Scientist: The target is the ATP synthase epsilon chain from Alienimonas: MPLTLSLVTPEKTLLTAAVDGLRLPLADGMAGILPGRAPMVARLGYGPLTVRGLAGESGEKTWFVAGGFVQVSPSKPGDAADGGTVAVLTNRAMPPAEIDVAAARAELTEVNARVPATPEARTQKDRDQARLRAMIASAA

The starting design is a 91-residue minibinder: MSKGKYRSKIEIVDETDDGAFRQVIDEERGKEFQIFLDLETGKLAVFYAKRNPNGLVALVPISKPVLVDPDDLDEILDVADEILEKYVEKQ

Structure prediction before any mutation:
Amino acid sequence: MPLTLSLVTPEKTLLTAAVDGLRLPLADGMAGILPGRAPMVARLGYGPLTVRGLAGESGEKTWFVAGGFVQVSPSKPGDAADGGTVAVLTNRAMPPAEIDVAAARAELTEVNARVPATPEARTQKDRDQARLRAMIASAA
Amino acid sequence: MSKGKYRSKIEIVDETDDGAFRQVIDEERGKEFQIFLDLETGKLAVFYAKRNPNGLVALVPISKPVLVDPDDLDEILDVADEILEKYVEKQ
């Protein structure tokens, strides 16, 4: 009983496929989604989206994702995958091998040195740190 | 252009950093759309939930992303509504 995964960015559809399950970063932690999961909408965090059961892949396939939303919906009559639909709308998705780790480490050093003067600047520093730490971890 | 057919159907998730919008359903036409706003870049994107011949449901962008002021809610809703209405009129 597979899930349908739709992975998109604002510019394009990256993947539409039947999958056996996925793990992804929510804003409040990593979560797993399996067939038959109750409907939900949640905000994405930063980190690895890992997919199991993708055709042509013998193991897991991973993208780094950077914020956005995940929506789990029940399947509708006529859908090929009756385990439900997972839509991942992300600001950015890339294979971990495409992450420029040296640039990410350099940027993190700069971000760590910031002294935020406002709550908004503090929030932005926290977001940048989370994104960059996740990028570095995902490239490992 | 027609104002507001979809504005009241657009749900805004007000979380402090990323923003985003979500599902819009046109029950009258049986169509489902997703709206996404990147608060860092101001890119607003709208997708149609298309049923492919293989039975999978794909999110297909129905326009190029549009740059909006992420702090201007009226602009965001008007642009999203215009994209949706324009797409539906072509169908």

Where do they meet?

Colleague: Mostly along the target's strands, where Val8, Phe69, Leu89 and the loop residue Pro10 offer nonpolar surface, with charged Glu11, Lys12 and Arg43 around it. The binder presents Phe36 on strand 3 and Phe47 on strand 4, while strand 5 makes backbone hydrogen bonds to the target. All the structures and binding outcomes here are computed predictions, not measurements.

Scientist: Each candidate is compared with the reference, the best design so far. What does P61L do, on the binder's strand 5?

Colleague: It is predicted to impair binding severely. Binder Pro61 rests against target Lys12, but with leucine there the model cannot place the binder reliably. A greasy side chain may suit this charged stretch poorly.

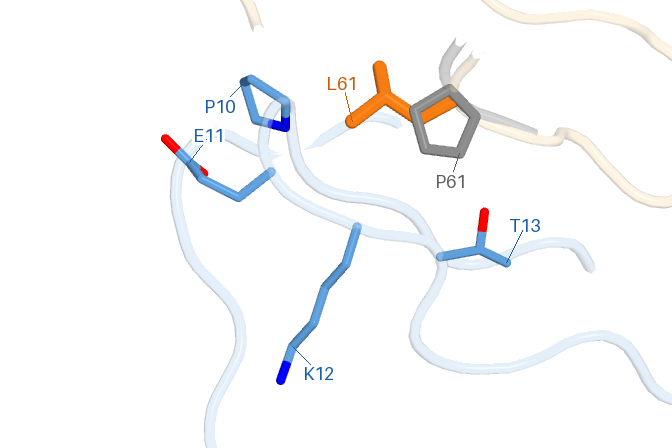
P61L beside target Pro10, Glu11, Lys12 and Thr13, with the old side chain gray, the new one orange and the target blue. The close-ups each come from a single predicted structure, whose polar contacts are dashed; the description keeps to bonds found in a majority of the models.

Scientist: What about V13A/R22M/K43M/F47P?

Colleague: Predicted binding is far weaker, and no dependable complex emerges. The mutations remove binder Lys43's salt bridge to target Glu11 and the Phe47 ring that covers target Val8, Pro10 and Leu89. Proline could also disrupt strand 4, but the causes can't be separated.

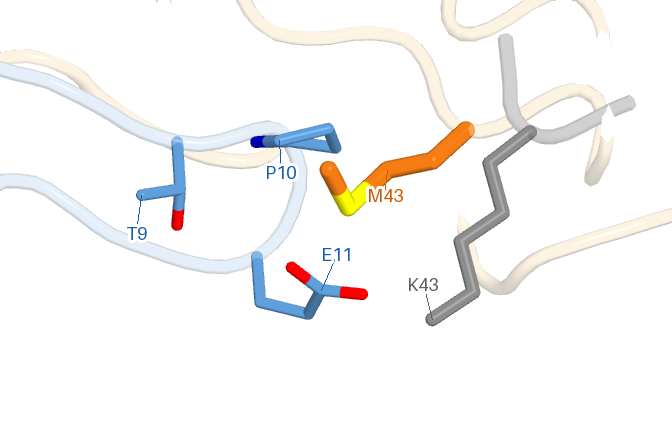
K43M, overlaid on the reference pose, near target Thr9, Pro10 and Glu11.

Scientist: And E15Q/F21Y/F36G/E40S?

Colleague: That is predicted to impair binding heavily, leaving the pose uncertain. Of the four binder residues, only Phe36 has substantial contacts, with target Phe69 and Leu89. Glycine cannot cover that surface, making it the leading suspect.

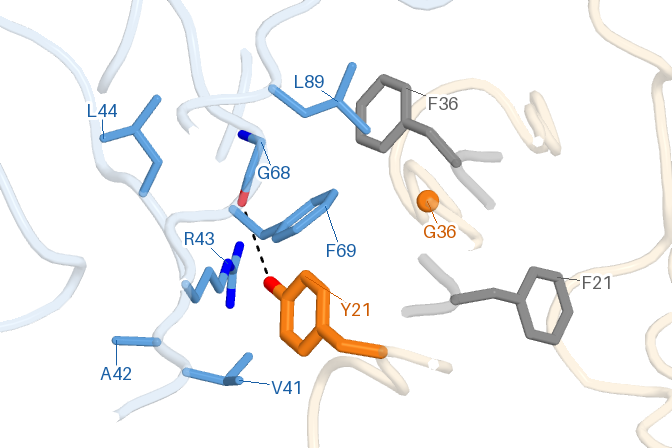
F21Y and F36G near target Val41, Phe69 and Leu89.

Scientist: G19A adds a methyl group to strand 2. What happens?

Colleague: It is predicted to improve binding greatly, and becomes the reference. Glycine only grazes target Phe69, whereas alanine sits against it and may also steady the strand. The pose shifts: binder Asp14 takes over the salt bridge to target Arg43 from Asp18 and also meets target Phe69, while binder Glu32 loses its pairing with target Lys76.

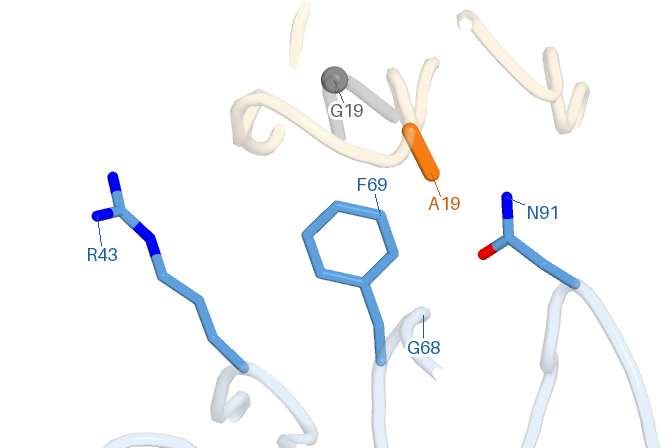
G19A with target Arg43, Gly68, Phe69 and Asn91.

Scientist: How does E15P, on strand 1, compare?

Colleague: The model predicts a large impairment of binding. Binder Glu15 makes a backbone hydrogen bond to target Arg43, which vanishes with proline, and neighbouring Asp14 loses its close fit against target Arg43 and Phe69. Proline's rigid ring and missing amide hydrogen probably don't suit this strand.

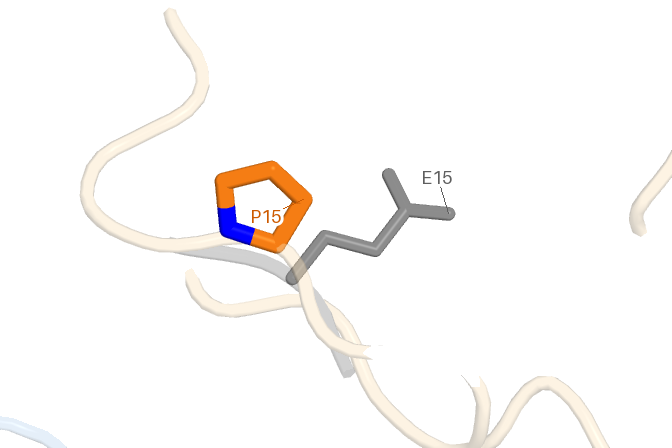
E15P, with the old binder overlaid on the new pose and no target residue near enough to draw.

Scientist: What about P61K?

Colleague: This one is predicted to improve binding, and is carried forward. In the reference, proline just brushes target Thr13. Lysine lies along target Pro10, Glu11 and Lys12 and hydrogen-bonds to the Pro10 backbone. Its long, flexible chain with a polar tip plausibly offers this loop something leucine cannot.

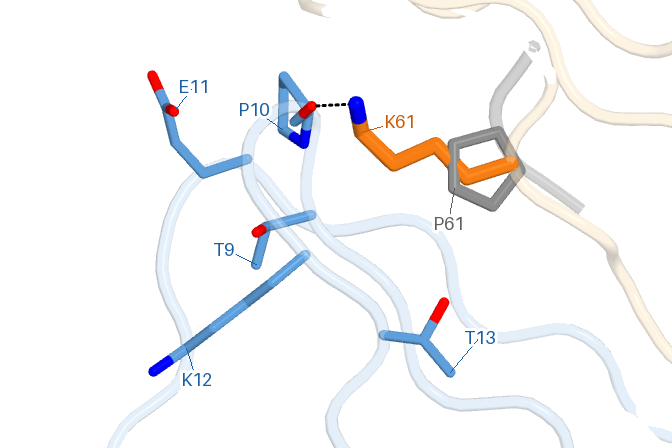
P61K beside target Pro10, Glu11 and Lys12.

Scientist: And D38N, on strand 3?

Colleague: Predicted binding is essentially unchanged, so the reference stays. Aspartate and asparagine both touch and hydrogen-bond to target Asn91, suggesting that the charge is dispensable.

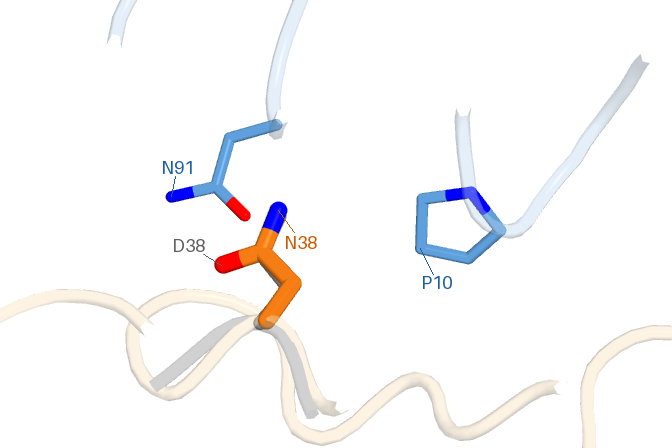
D38N with target Pro10 and Asn91.

Scientist: What does A58S do on strand 5?

Colleague: It is predicted to leave binding about the same, and isn't kept. Serine makes firmer contact with target Thr16 than alanine does, but binder Gln34 and Lys61 lose their hydrogen bonds to target Gln71 and Pro10. The effects may cancel.

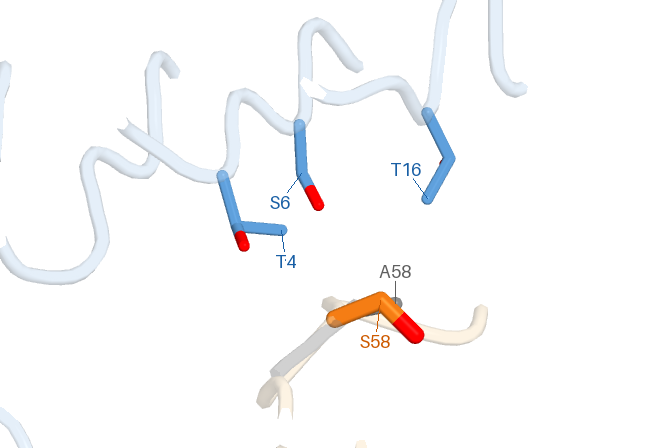
A58S near target Thr4, Ser6 and Thr16.

Scientist: Next is D14F/D38T/P53W/A58Y.

Colleague: Those mutations are predicted to impair binding sharply, with no trustworthy placement. Phenylalanine cannot replace binder Asp14's salt bridge to target Arg43, threonine may not match Asp38's bond to target Asn91, and the new rings could crowd their surroundings. No single cause stands out.

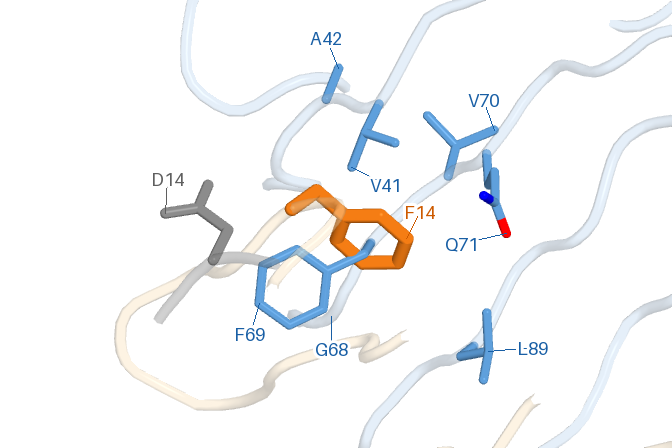
D14F, overlaid on the reference pose, near target Val41, Phe69 and Gln71.

Scientist: How about E15Q/F21Y/F36A/V57M?

Colleague: A severe impairment of binding is predicted, and the arrangement is unresolved. In the reference, binder Phe36 nestles among target Pro10, Gly68, Phe69, Leu89, Thr90 and Asn91, a space alanine can't fill. Binder Phe21 now touches target Val41, Phe69, Gln71 and Leu89, so its added hydroxyl could matter too.

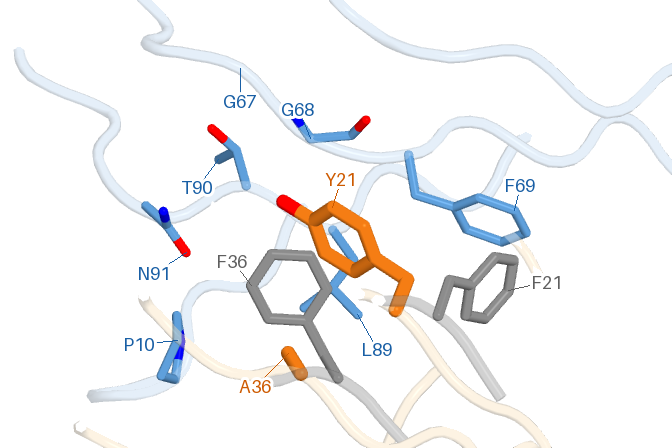
F21Y and F36A with target Pro10, Phe69, Leu89 and Asn91.

Scientist: And D38Y/E40Y/R51T/V57H?

Colleague: Binding is predicted to suffer greatly. Binder Tyr38 still touches target Asn91 without the hydrogen bond, and the shorter Thr51 loses arginine's bond to the backbone of target Ser75. Binder Tyr40 reaches target Gln124, and His57 trades target Ser75 and Thr85 for Lys76 and Asp79. These new contacts apparently don't compensate.

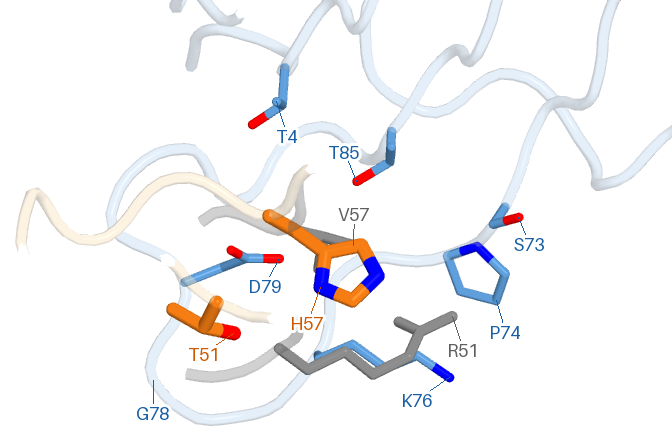
V57H and R51T near target Lys76, Asp79 and Thr85.

Scientist: K61R keeps the positive charge. What follows?

Colleague: No real change in binding is predicted, so lysine stays. Arginine hydrogen-bonds to the backbone of target Thr9, Pro10 and Lys12, but lies less closely along Pro10 and Glu11. Either long, basic side chain seems to suit this loop.

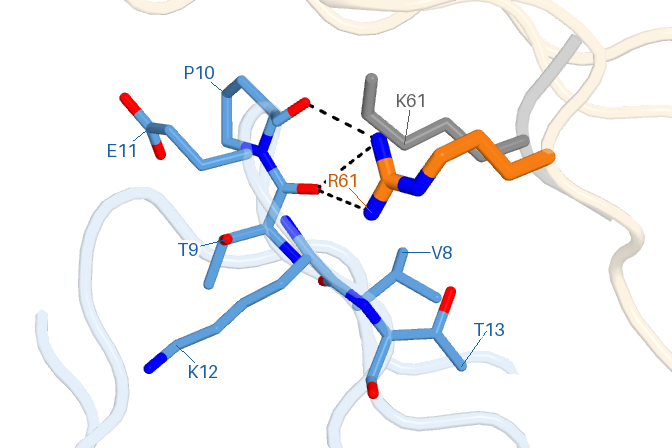
K61R beside target Thr9, Pro10, Glu11 and Lys12.

Scientist: What about D14E/F21V/R51Y/A58I?

Colleague: It is predicted to impair binding substantially. Binder Glu14 preserves the salt bridge to target Arg43, and Ile58 meets target Thr16. However, Val21 retains only target Phe69, and Tyr51 has no lasting contact, so those two are the likelier causes.

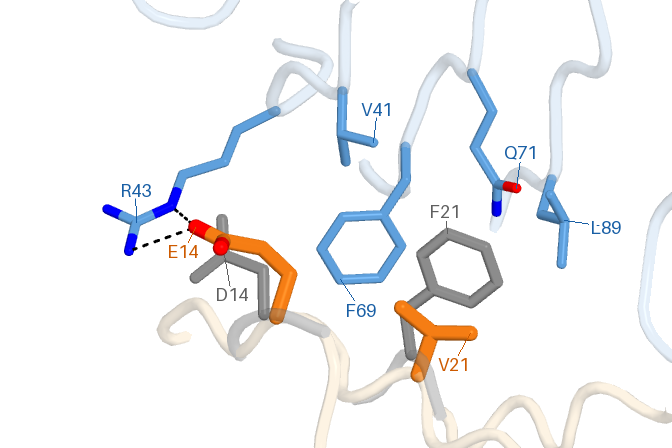
F21V and D14E with target Arg43, Phe69, Gln71 and Leu89.

Scientist: And A45F/F47L/L59I/K61L, across strands 4 and 5?

Colleague: Predicted binding drops steeply. Binder Phe45 loses alanine's contact with target Pro10, Leu47 scarcely reaches target Val8 and Leu89, and Ile59 lets go of both. Leu61 cannot make lysine's hydrogen bond. The pose shifts, breaking binder Asp14's salt bridge to target Arg43. Shape seems to matter here as well as hydrophobicity.

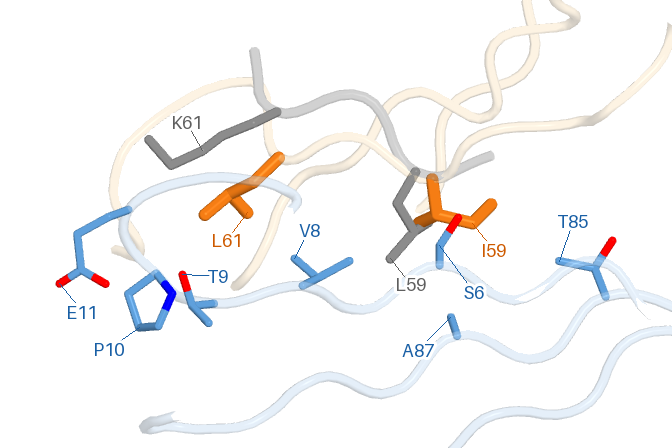
L59I and K61L near target Ser6, Val8, Pro10 and Thr85.

Scientist: What does F36Q do alone?

Colleague: By itself it is predicted to impair binding drastically, and the model finds no convincing complex. Glutamine puts a polar amide where the ring fits among target Pro10, Phe69 and Leu89. That supports the suspicion about the earlier glycine and alanine substitutions.

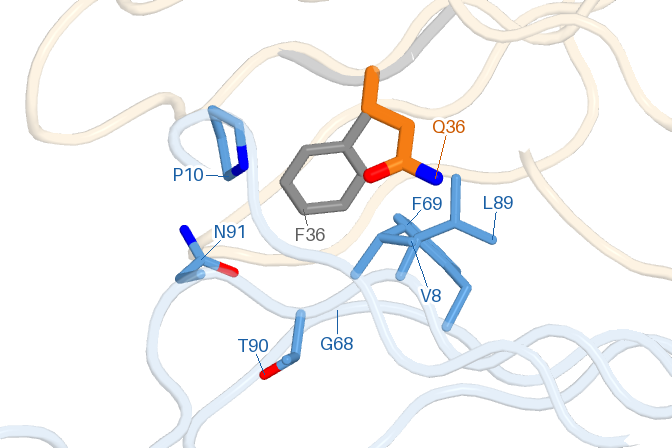
F36Q, overlaid on the reference pose, among target Pro10, Phe69, Leu89 and Asn91.

Scientist: Next, V13Y/D14S/E15D/F21N.

Colleague: The prediction is much poorer binding. Binder Tyr13 adds a hydrogen bond to target Gln71, and Asp15 keeps the backbone bond to target Arg43. But Ser14 gives up the salt bridge, and Asn21 holds only target Phe69. Those losses probably outweigh the gain.

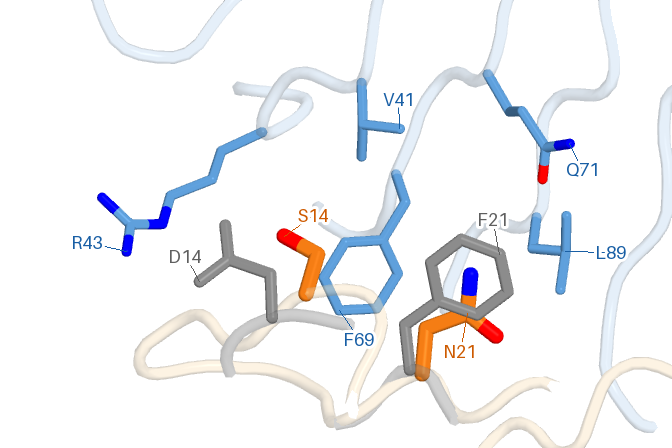
F21N and D14S with target Arg43, Phe69, Gln71 and Leu89.

Scientist: How does T16S/Q34K/D38N/V57L fare?

Colleague: Together they are predicted to improve binding, giving a new reference. Binder Lys34 keeps glutamine's hydrogen bond to target Gln71 and adds contact with target Leu89. Binder Ser16 still meets target Arg43 and Phe69, and Asn38 still bonds to target Asn91. Leu57 loosens valine's contact with target Ser75 and Thr85, while its binder neighbours Leu56 and Ala58 settle against target Ala17 and Thr16. D38N was neutral alone, but none of the others can be credited individually.

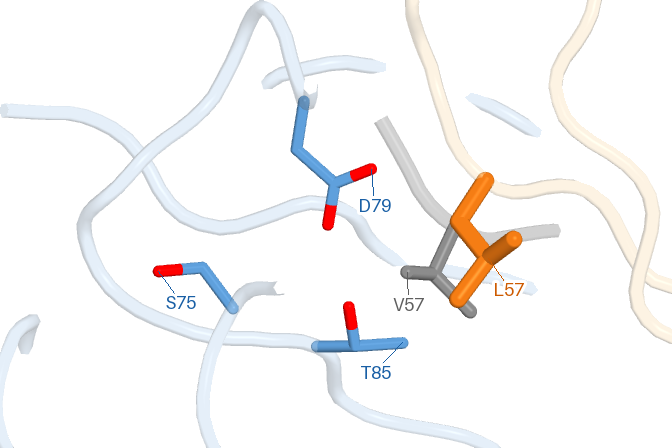
V57L near target Ser75, Asp79 and Thr85.

Scientist: And F21H, on strand 2?

Colleague: This mutation is predicted to impair binding strongly. Histidine keeps target Phe69 but loses phenylalanine's contacts with target Gln71 and Leu89. Like valine and asparagine, it seems too small to span the patch, and its polarity may add a cost.

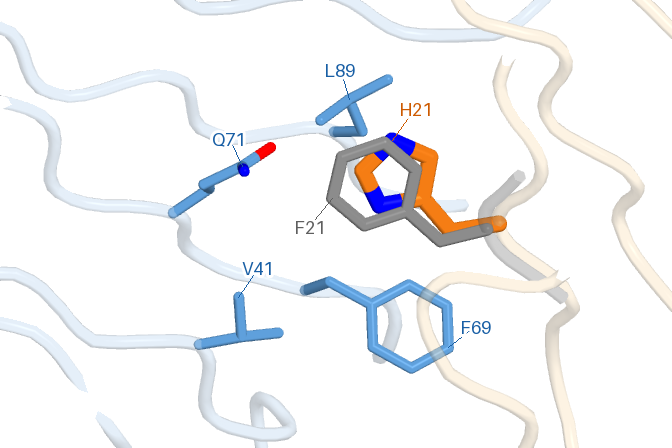
F21H with target Val41, Phe69, Gln71 and Leu89.

Scientist: Which design is best overall?

Colleague: The one carrying T16S/G19A/Q34K/D38N/V57L/P61K, which has a confidently modelled interface and far better predicted binding than the start: MSKGKYRSKIEIVDESDDAAFRQVIDEERGKEFKIFLNLETGKLAVFYAKRNPNGLLALVKISKPVLVDPDDLDEILDVADEILEKYVEKQ

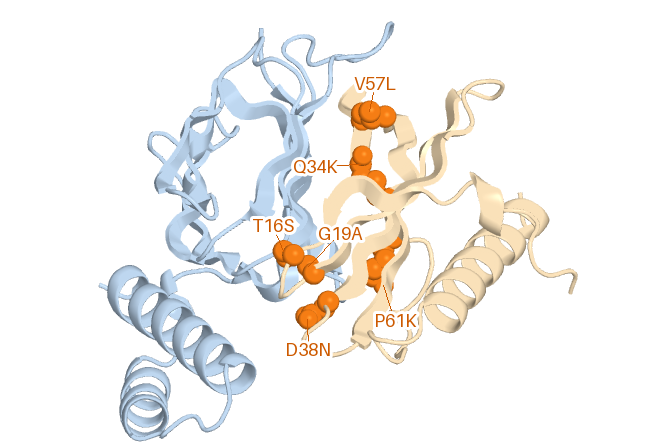
The final complex, with the target pale blue, the binder pale orange and side chains that differ from the start as orange spheres.

Scientist: So what does this target want from a binder?

Colleague: The predictions favor nonpolar cover over target Phe69 and Leu89, from phenylalanines at binder positions 21 and 36, with alanine rather than glycine at 19. Binder Ala45, Phe47 and Leu59 extend that cover across target Pro10 and Val8, though they were only changed in combinations.

Around this core, they favor a long, basic residue at binder position 61 beside the target's Pro10–Glu11 loop, and aspartate or asparagine at 38 for target Asn91. The best design also pairs binder Asp14, Lys43 and Arg51 with target Arg43, Glu11 and Asp79, and binder Lys34 with target Gln71, although their separate contributions are untested.

They disfavor smaller or more polar replacements for binder Phe21 and Phe36, leucine at 61, and proline at 15, where the backbone bonds to target Arg43.